The target is a ChuX/HutX family heme-like substrate-binding protein from Betaproteobacteria, or possibly one domain of it. The site is an exposed β-strand edge, along with the neighboring sheet surface and loops.

Target sequence: MREDAVEQLLRRAAAIEAPIMVFAGNGGMIQIHTGPVRNVQVVGDWLNVLDPDFNLHLRTDLIAEAWVTRKPGDNGVVSSLELFDERGESLATFFGERKPGRPERAEWVKLLGELPPQEKADVA

Starting 85-residue minibinder: GLKVDIYEEDDNFIIIIRDGDDEETYKVPKGDLRELFRLLAEAVSQFVSKATIQLTRDPDDDNRYQIVLRTDDGEIFRFNIRVLQ

Here is the predicted structure of the unmutated complex.
């Protein structure tokens, strides 16, 4: 997965109006947003979401690894994009919107499948 | 309203989140604090659109933590947990 995977994810989710769950934080706190993403802008190294109800400001130059994960869940596989810095700390994690008792959205699964393949962490 | 519980069962934490008839349950190994934090966030995200979760280590016991969950409708949930190291 290339460093631009998160930009592609956000722009494509916005284009198809696919609602997503976004976790931003570190080992001590996580902020959570679930909903659509609309205004995606890049300024220098910053990838930004500039929606009235959601602001995200992400330094993409600090992303050391980006992983698509797939884990079993009670209502089927749950897929995510997880971003880590050079120390292995989580920067942000992205899921498709899910409702209790329901599987993840098909458009999310398709969107993740269209992202570029990730290089293995043992190479970096 | 939203109800959130975290309790211990054998070597796991059990997270239960419920709102009316909707309920999700997660099982997390006690040795995996990062996974507990992530799964709590994942569970909460299914029920609310915005929330913040904070994790604070007990200054007197490296094996104890407090988790504070705040939702955008103003609810606050506090959990004191013990993890394996």
């Amino acid at each position: 997965m290339r460093e631009d995977a998160v930009e592609q994810l956000l722009r494509r989710a916005a284009a198809i109006e696919a609602p997503i769950m976004v976790f931003a934080g570190n080992g001590g706190m996580i902020q959570i947003h679930t909903g659509p993403v609309r205004n995606v802008q890049v300024v220098g190294d910053w990838l930004n979401v500039l929606d009235p109800d959601f602001n995200l400001h992400l330094r993409t130059d600090l992303i050391a690894e980006a992983w698509v994960t797939r884990k079993p869940g009670d209502n089927g596989v749950v897929s995510s994009l997880e971003l880590f810095d050079e120390r292995g700390e989580s920067l942000a994690t992205f899921f498709g919107e899910r409702k209790p008792g329901r599987p993840e959205r098909a458009e999310w699964v398709k969107l993740l499948g269209e992202l570029p393949p990730q290089e293995k962490a043992d190479v970096a | 309203g939203l109800k959130v519980d975290i309790y211990e069962e054998d070597d796991n934490f059990i997270i239960i989140i419920r709102d009316g008839d909707d309920e999700e349950t997660y099982k997390v190994p006690k040795g995996d604090l990062r996974e507990l934090f992530r799964l709590l966030a994942e569970a909460v995200s299914q029920f609310v659109s915005k929330a913040t979760i904070q994790l604070t280590r007990d200054p007197d016991d490296d094996n104890r933590y407090q988790i504070v969950l705040r939702t955008d409708d103003g609810e606050i949930f506090r959990f004191n947990i013990r993890v394996l190291q």

The binder's fourth strand pairs with the target edge around Ile30 and Ile32. Its first helix lies across target Met21, Phe23 and Ile32 and reaches toward the loop holding Arg98 and Pro100. All structures and binding outcomes here come from computation, and none has been measured. Each candidate is made from, and compared with, the best design so far, which I call the template.

Bearing Lys50Glu and Thr52His, the binder is predicted to bind about as strongly as the template. Both sit on the pairing strand. Glu50 keeps the hydrogen bond to target His33 but loses the lysine's bond to the backbone of target Asp53, while His52 rests on target Met29 and Gln31, which the threonine only grazes. Binder Glu35 also loses its salt bridge to target Lys71, so gains and losses may cancel.

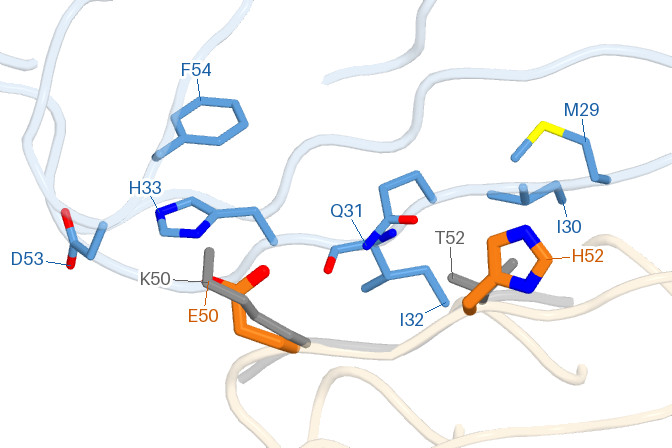
Lys50Glu and Thr52His near target Met29, Gln31, His33 and Asp53, with old side chains gray, new ones orange and target residues blue. These views use one predicted model apiece and draw its polar contacts as dashes; the text follows the consensus of the predictions, so the two can differ.

For the Glu42Ile and Phe47Val candidate, predicted affinity stays roughly level. In the helix, Ile42 keeps contact with target Phe23 and Phe95 but gives up the salt bridge to Arg98, and Val47 still reaches target Pro100. Binder Glu24 and Asp22 pick up salt bridges to target Arg98 and Arg102 respectively, which may compensate.

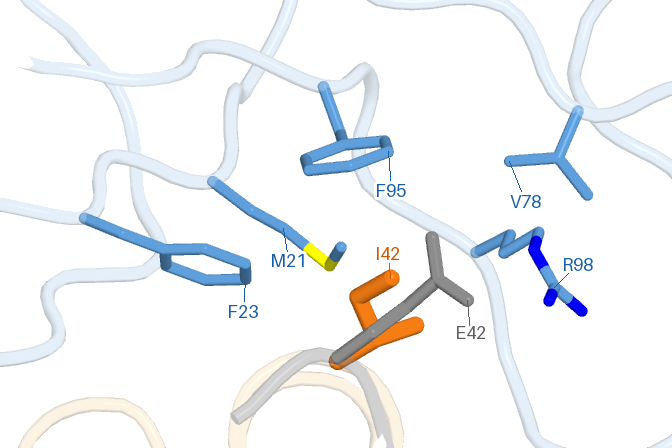
Glu42Ile beside target Phe23, Phe95 and Arg98.

The prediction for Ser49Tyr with Leu55Tyr is essentially unaltered binding. Loop residue 49 holds target Thr34 through its backbone with either side chain. Tyr55 keeps the strand pairing with target Gly28, spreads over Gly27 through Ile30 and hydrogen-bonds to the Asn26 backbone. However, binder Phe37 leaves target Gly28 and Ile30, so the tyrosine may just be taking over occupied surface.

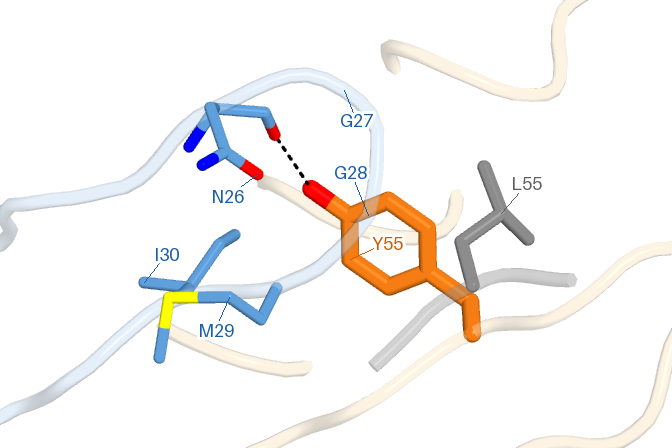
Leu55Tyr against the target stretch from Asn26 to Ile30.

With Ala41Ile and Gln54Ser, the binder is expected to bind far less strongly. No reliable complex emerges, so there are no new contacts to inspect. In the template, Ala41 faces target Phe23 and Ile32 from the helix, and Gln54 lies on target Met29. A branched side chain may not fit in the alanine's place, though the shortening at 54 could contribute.

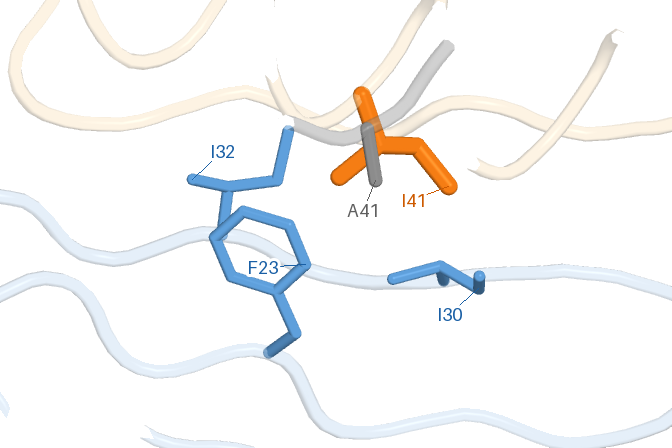
Ala41Ile with target Phe23, Ile30 and Ile32.

For Ser45Ala with Lys50Asn, computed affinity rises. Ala45 keeps the serine's contacts with target Met21 and Phe23 and its backbone bond to Thr34. Asn50 keeps the hydrogen bond to target His33 and drops the one to Asp53, and binder Val44 now meets target Ile32. Alanine favors helices and puts no hydroxyl against a nonpolar patch, a plausible explanation, although either mutation could be responsible. Both go into the template.

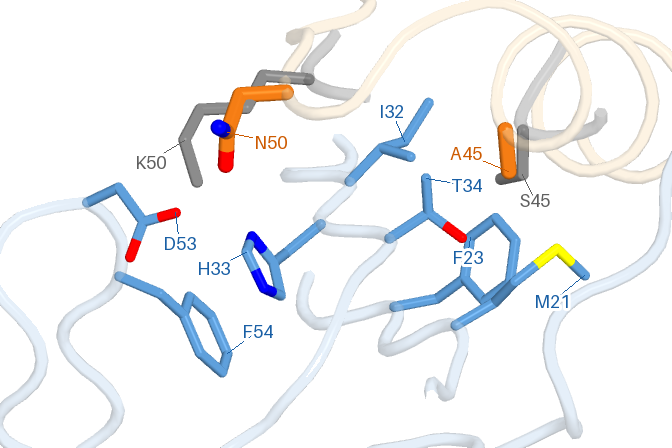
Ser45Ala and Lys50Asn with target Met21, Phe23, His33, Thr34 and Asp53.

Ala45Ser with Gln46Glu gives impaired binding in the prediction. Glu46, near the helix end, adds a salt bridge to target Arg98 and touches Lys99. The restored serine still meets target Met21 and Phe23, but its backbone bond to Thr34 goes, as does the contact between binder Val44 and target Ile32. This fits a preference for alanine at 45, though burying a charge at 46 might also cost something.

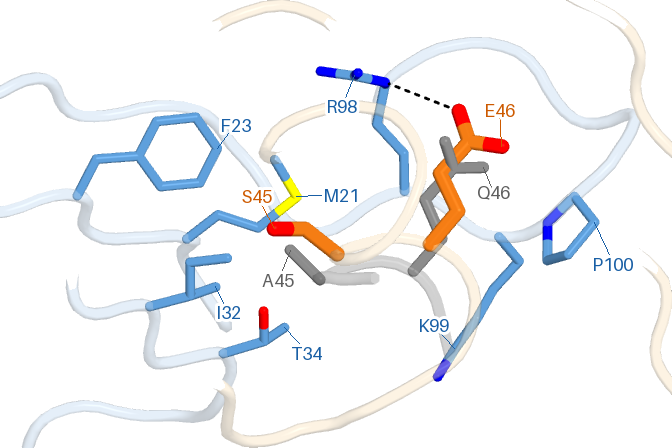
Ala45Ser and Gln46Glu with target Met21, Phe23, Thr34, Arg98 and Pro100.

Carrying Ala41Ile and Glu42Ile, the binder is modelled as binding much more weakly, with no dependable docked structure. In the template, Ala41 nestles among target Phe23, Ile30 and Ile32, and Glu42 pairs with target Arg98. Since Ile42 is tolerated in an earlier candidate, suspicion falls on crowding at 41.

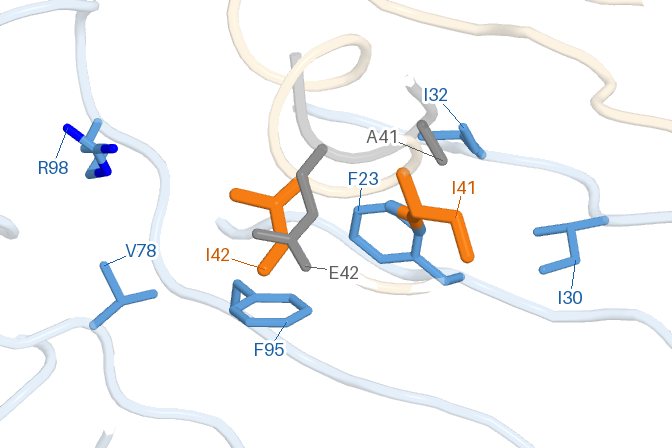
Ala41Ile and Glu42Ile with target Phe23, Ile30, Ile32, Phe95 and Arg98.

For Val48Ala with Ala51Ile, predicted affinity falls sharply. Loop residue 48 only brushes target Thr34 either way, and Ile51 keeps its strand pairing and side-chain contact with target Ile32. The losses are in the helix, where binder Glu42, Val44 and Ala45 part from target Arg98, Ile32 and Met21 respectively. The larger residue at 51 may wedge the helix away, though Val48 could also matter to the binder's fold.

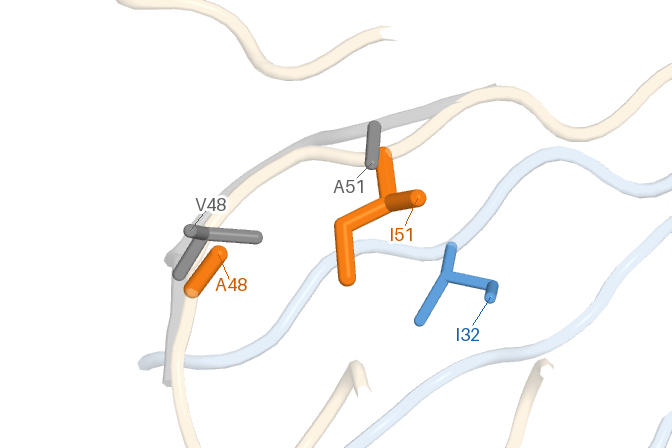
Ala51Ile and Val48Ala, with target Ile32.

The computed result for Phe47Trp with Leu55Ala is little change in binding. Trp47 sits on target Pro100 as the phenylalanine does. Ala55 loses side-chain contact with target Gly28 but keeps the backbone hydrogen bond, which suggests that the main chain matters most at this end of the strand.

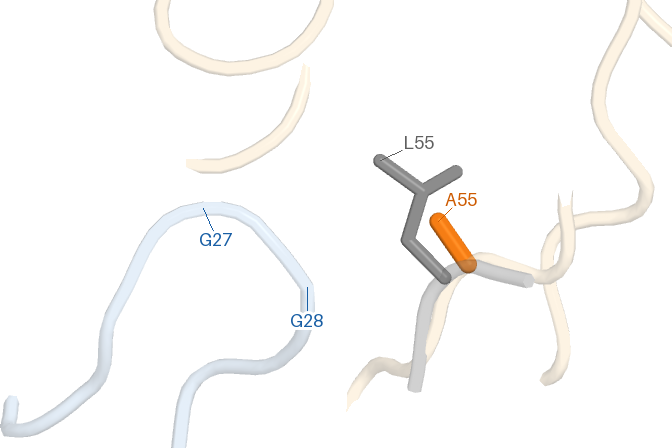
Leu55Ala next to target Gly27 and Gly28.

Bearing Phe47Gln and Ser49Arg, the binder is predicted to bind less strongly. Arg49 gains a salt bridge to target Asp53, but Gln47 hardly reaches target Pro100. Binder Asp22 also leaves that proline, and binder Glu24 loses its bond to the backbone of target Gly101. Proline's ring suits a nonpolar partner, and an exposed salt bridge probably cannot make up for loosening this loop.

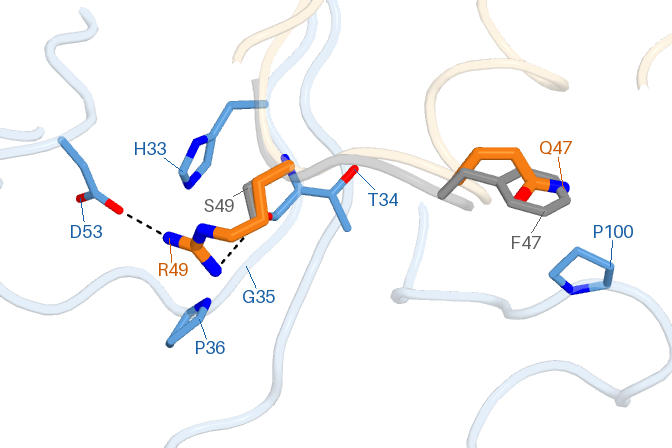
Ser49Arg and Phe47Gln with target Thr34, Asp53 and Pro100.

For Asn50Phe with Leu55Pro, expected affinity drops a long way. Phe50 trades the hydrogen bond to target His33 for contact with Gln31. Pro55 loses the pairing with target Gly28, and binder Phe37 comes away from target Gly28, Met29 and Ile30. Proline has no backbone NH and fits poorly in a strand, making it the likelier cause.

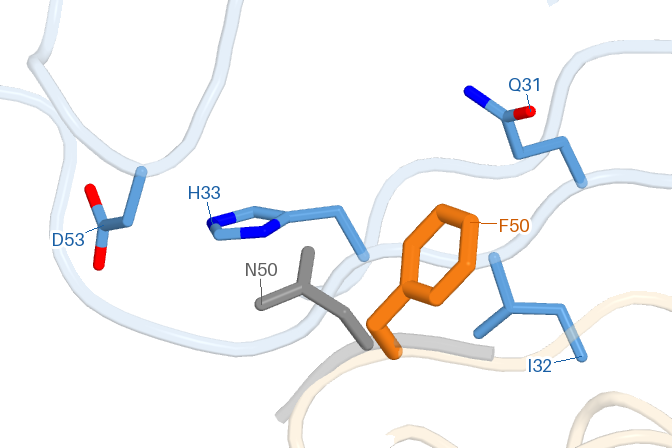
Asn50Phe near target Gln31, His33 and Asp53.

The prediction for Phe37His with Ala41Leu is severely impaired binding. The complex is too uncertain to read contacts from. In the template, Phe37 covers target Gly28, Met29 and Ile30 from the helix, so histidine puts a more polar ring there. One turn along, leucine presumably meets the same shortage of room as isoleucine.

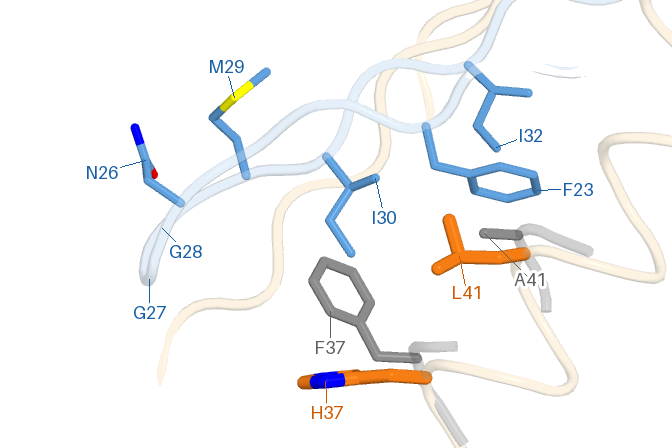
Ala41Leu and Phe37His with target Phe23, Gly28, Met29, Ile30 and Ile32.

With Ala51Tyr and Thr52Gln, the binder is computed to bind far more weakly. Tyr51 still pairs with and touches target Ile32, while Gln52 keeps target Met29 and loses Gln31. Again the helix suffers: binder Ala41 leaves target Phe23 and Ile30, and binder Val44 leaves target Ile32. Bulk at 51 is shared with the Ile51 candidate, which strengthens the wedge explanation.

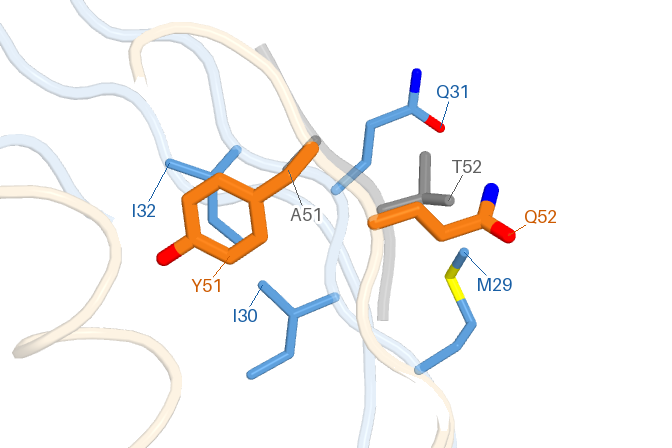
Ala51Tyr and Thr52Gln along target Met29 through Ile32.

For Ala41Leu with Phe47Met, predicted affinity falls steeply, and no trustworthy binding arrangement is found. Methionine is a reasonable nonpolar partner for target Pro100, where valine and tryptophan are both tolerated. The more likely problem is leucine pressing into target Phe23, Ile30 and Ile32.

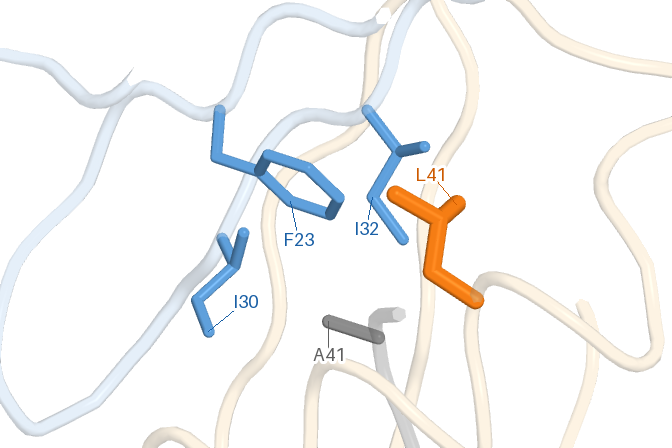
Ala41Leu, laid onto the template's pose, with target Phe23, Ile30 and Ile32.

Phe37Leu with Arg38Met gives improved binding in the prediction. Leu37 only skims target Gly27 and Ile30, covering less than the phenylalanine, and binder Val44 slips off target Ile32. Next door, Arg38 sits near the like-charged target Lys71, whereas Met38 lies against target Phe23. Swapping repulsion for nonpolar contact is the natural explanation, though the mutations are not tested apart. The template takes both.

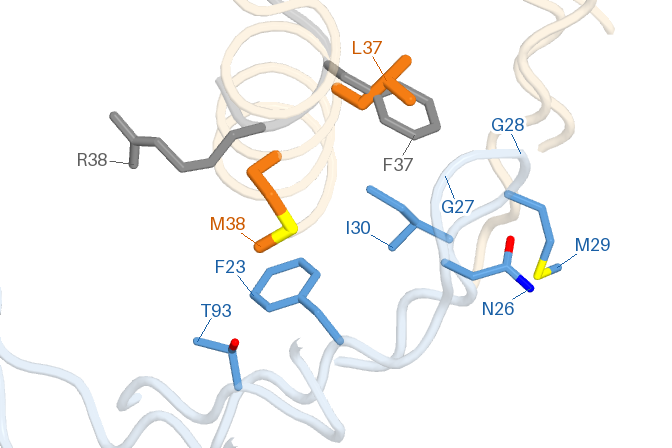
Phe37Leu and Arg38Met with target Phe23, Gly27, Gly28 and Ile30.

Carrying Glu24Leu and Ala45Gln, the binder is expected to bind much less strongly. On the third strand, Leu24 loses the glutamate's contact with target Pro100 and its hydrogen bond to Gly101. Gln45 reaches target Ile32 and hydrogen-bonds to Thr34, but binder Glu42 leaves target Phe95 and binder Ala51 stops resting on target Ile32. Both the lost loop contact and crowding under the helix could contribute.

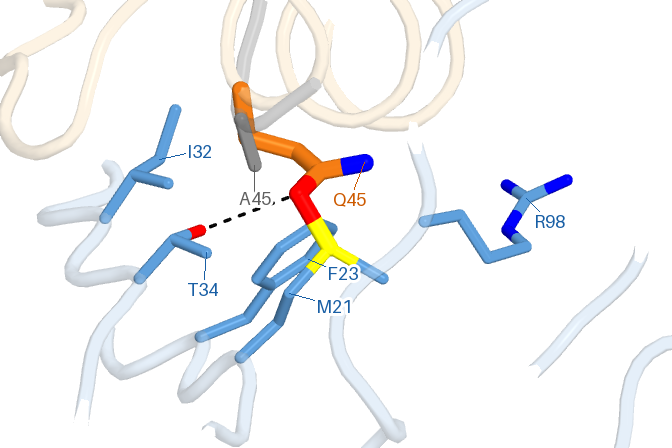
Ala45Gln among target Met21, Phe23, Ile32 and Thr34.

For Glu35Arg with Gln46Met, modelled affinity goes up. Neither helix residue at 35 makes a lasting contact with the target. Met46 lies against target Arg98 and Pro100 as the glutamine does, and binder Val44 returns to target Ile32. Methionine may better suit the proline ring and the arginine's hydrocarbon stem, but the contacts leave the cause open, and the charge reversal could act indirectly. Both mutations are carried forward.

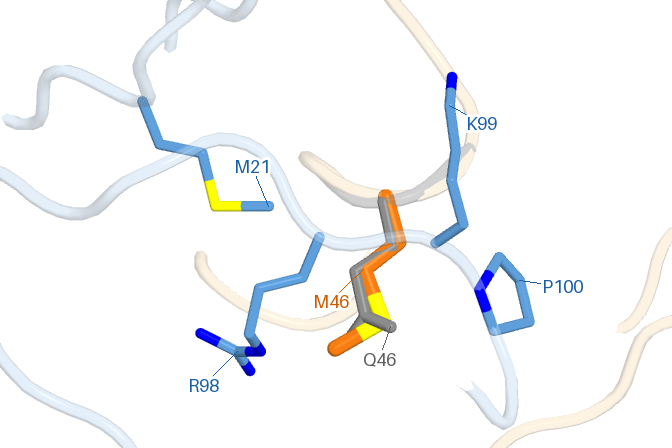
Gln46Met with target Met21, Arg98, Lys99 and Pro100.

The computed result for Ala45Leu with Leu55Gln is heavily impaired binding. Gln55 keeps the pairing with target Gly28 and adds a bond to the Gly27 backbone. Leu45 extends to target Ile32, His33 and Thr34, while binder Ala41 loses target Ile30 and binder Ile53 loses its side-chain contact with target Ile32. Since 55 accepts both tyrosine and alanine, overfilling at 45 is the better guess.

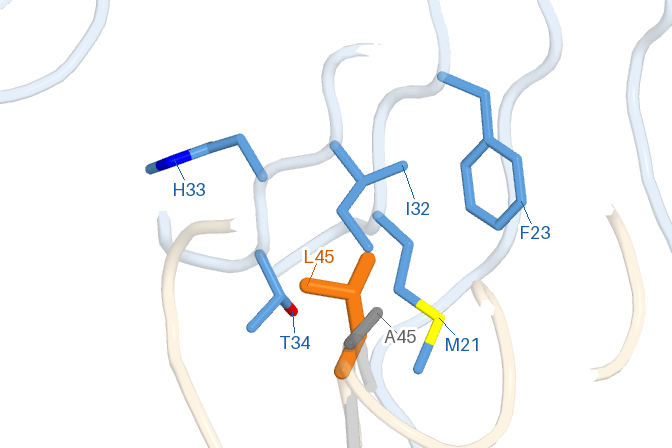
Ala45Leu against target Met21, Phe23, Ile32, His33 and Thr34.

Bearing Ala41Phe and Glu42Asp, the binder is predicted to bind far less strongly. Phe41 does fit into a modelled complex, touching target Phe23, Ile30 and Ile32, but binder Val44 comes off target Ile32 and the Leu55 side chain comes off target Gly28. The shorter Asp42 keeps the salt bridge to target Arg98 and loses Phe95. The ring probably props the surfaces apart.

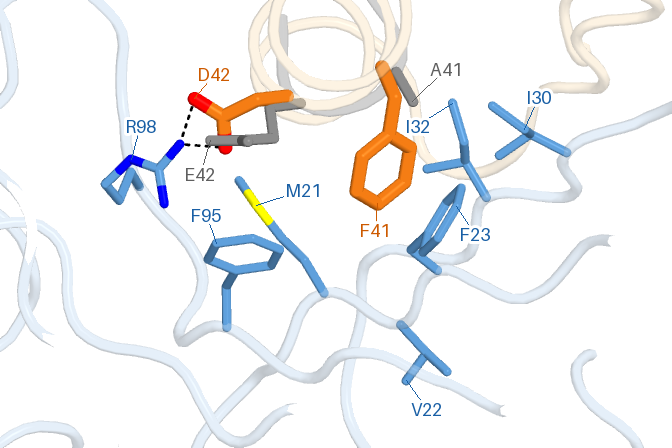
Ala41Phe and Glu42Asp with target Phe23, Ile30, Ile32, Phe95 and Arg98.

The best design overall carries Glu35Arg, Phe37Leu, Arg38Met, Ser45Ala, Gln46Met and Lys50Asn. It is predicted to bind far better than the starting design, with a confidently modelled interface.

Final sequence: GLKVDIYEEDDNFIIIIRDGDDEETYKVPKGDLRRLLMLLAEAVAMFVSNATIQLTRDPDDDNRYQIVLRTDDGEIFRFNIRVLQ

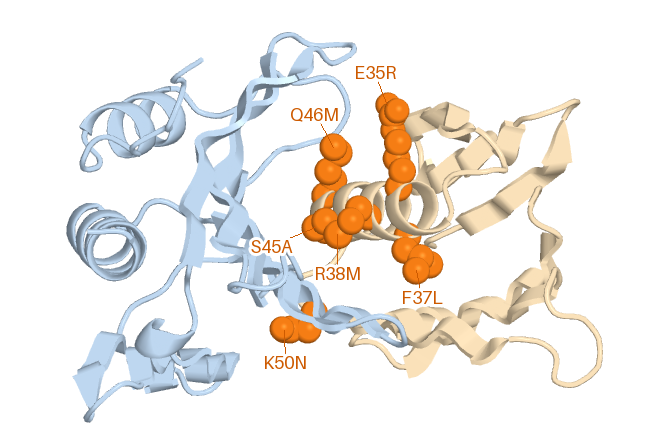
The whole final complex, with the target pale blue, the binder pale orange and side chains that differ from the start as orange spheres.

For this target, the predictions favor an intact edge strand with a helix seated closely beside it. Binder residues 49, 51, 53 and 55 pair through their backbones with target Thr34, Ile32, Ile30 and Gly28 respectively, and Asn50 supplies a hydrogen bond to target His33. Side-chain choice at 55 looks fairly free, short of proline.

Alanine is favored at binder positions 41, 45 and 51, over the nonpolar patch of target Met21, Phe23, Ile30 and Ile32. Every candidate that enlarges one of them loses predicted affinity, although each also carries a second mutation. Larger nonpolar side chains belong around the rim: Met38 on target Phe23, Met46 on target Arg98 and Pro100, and a hydrophobic residue at 47 on that same proline. The best design also keeps Glu24 bonded to target Gly101 and Glu42 paired with target Arg98, though the latter appears replaceable.

The things to avoid, by these predictions, are bulk at the alanine positions, proline in the pairing strand, and probably a positive charge at 38 near target Lys71. Added salt bridges do not appear to repay a loss of close nonpolar fit.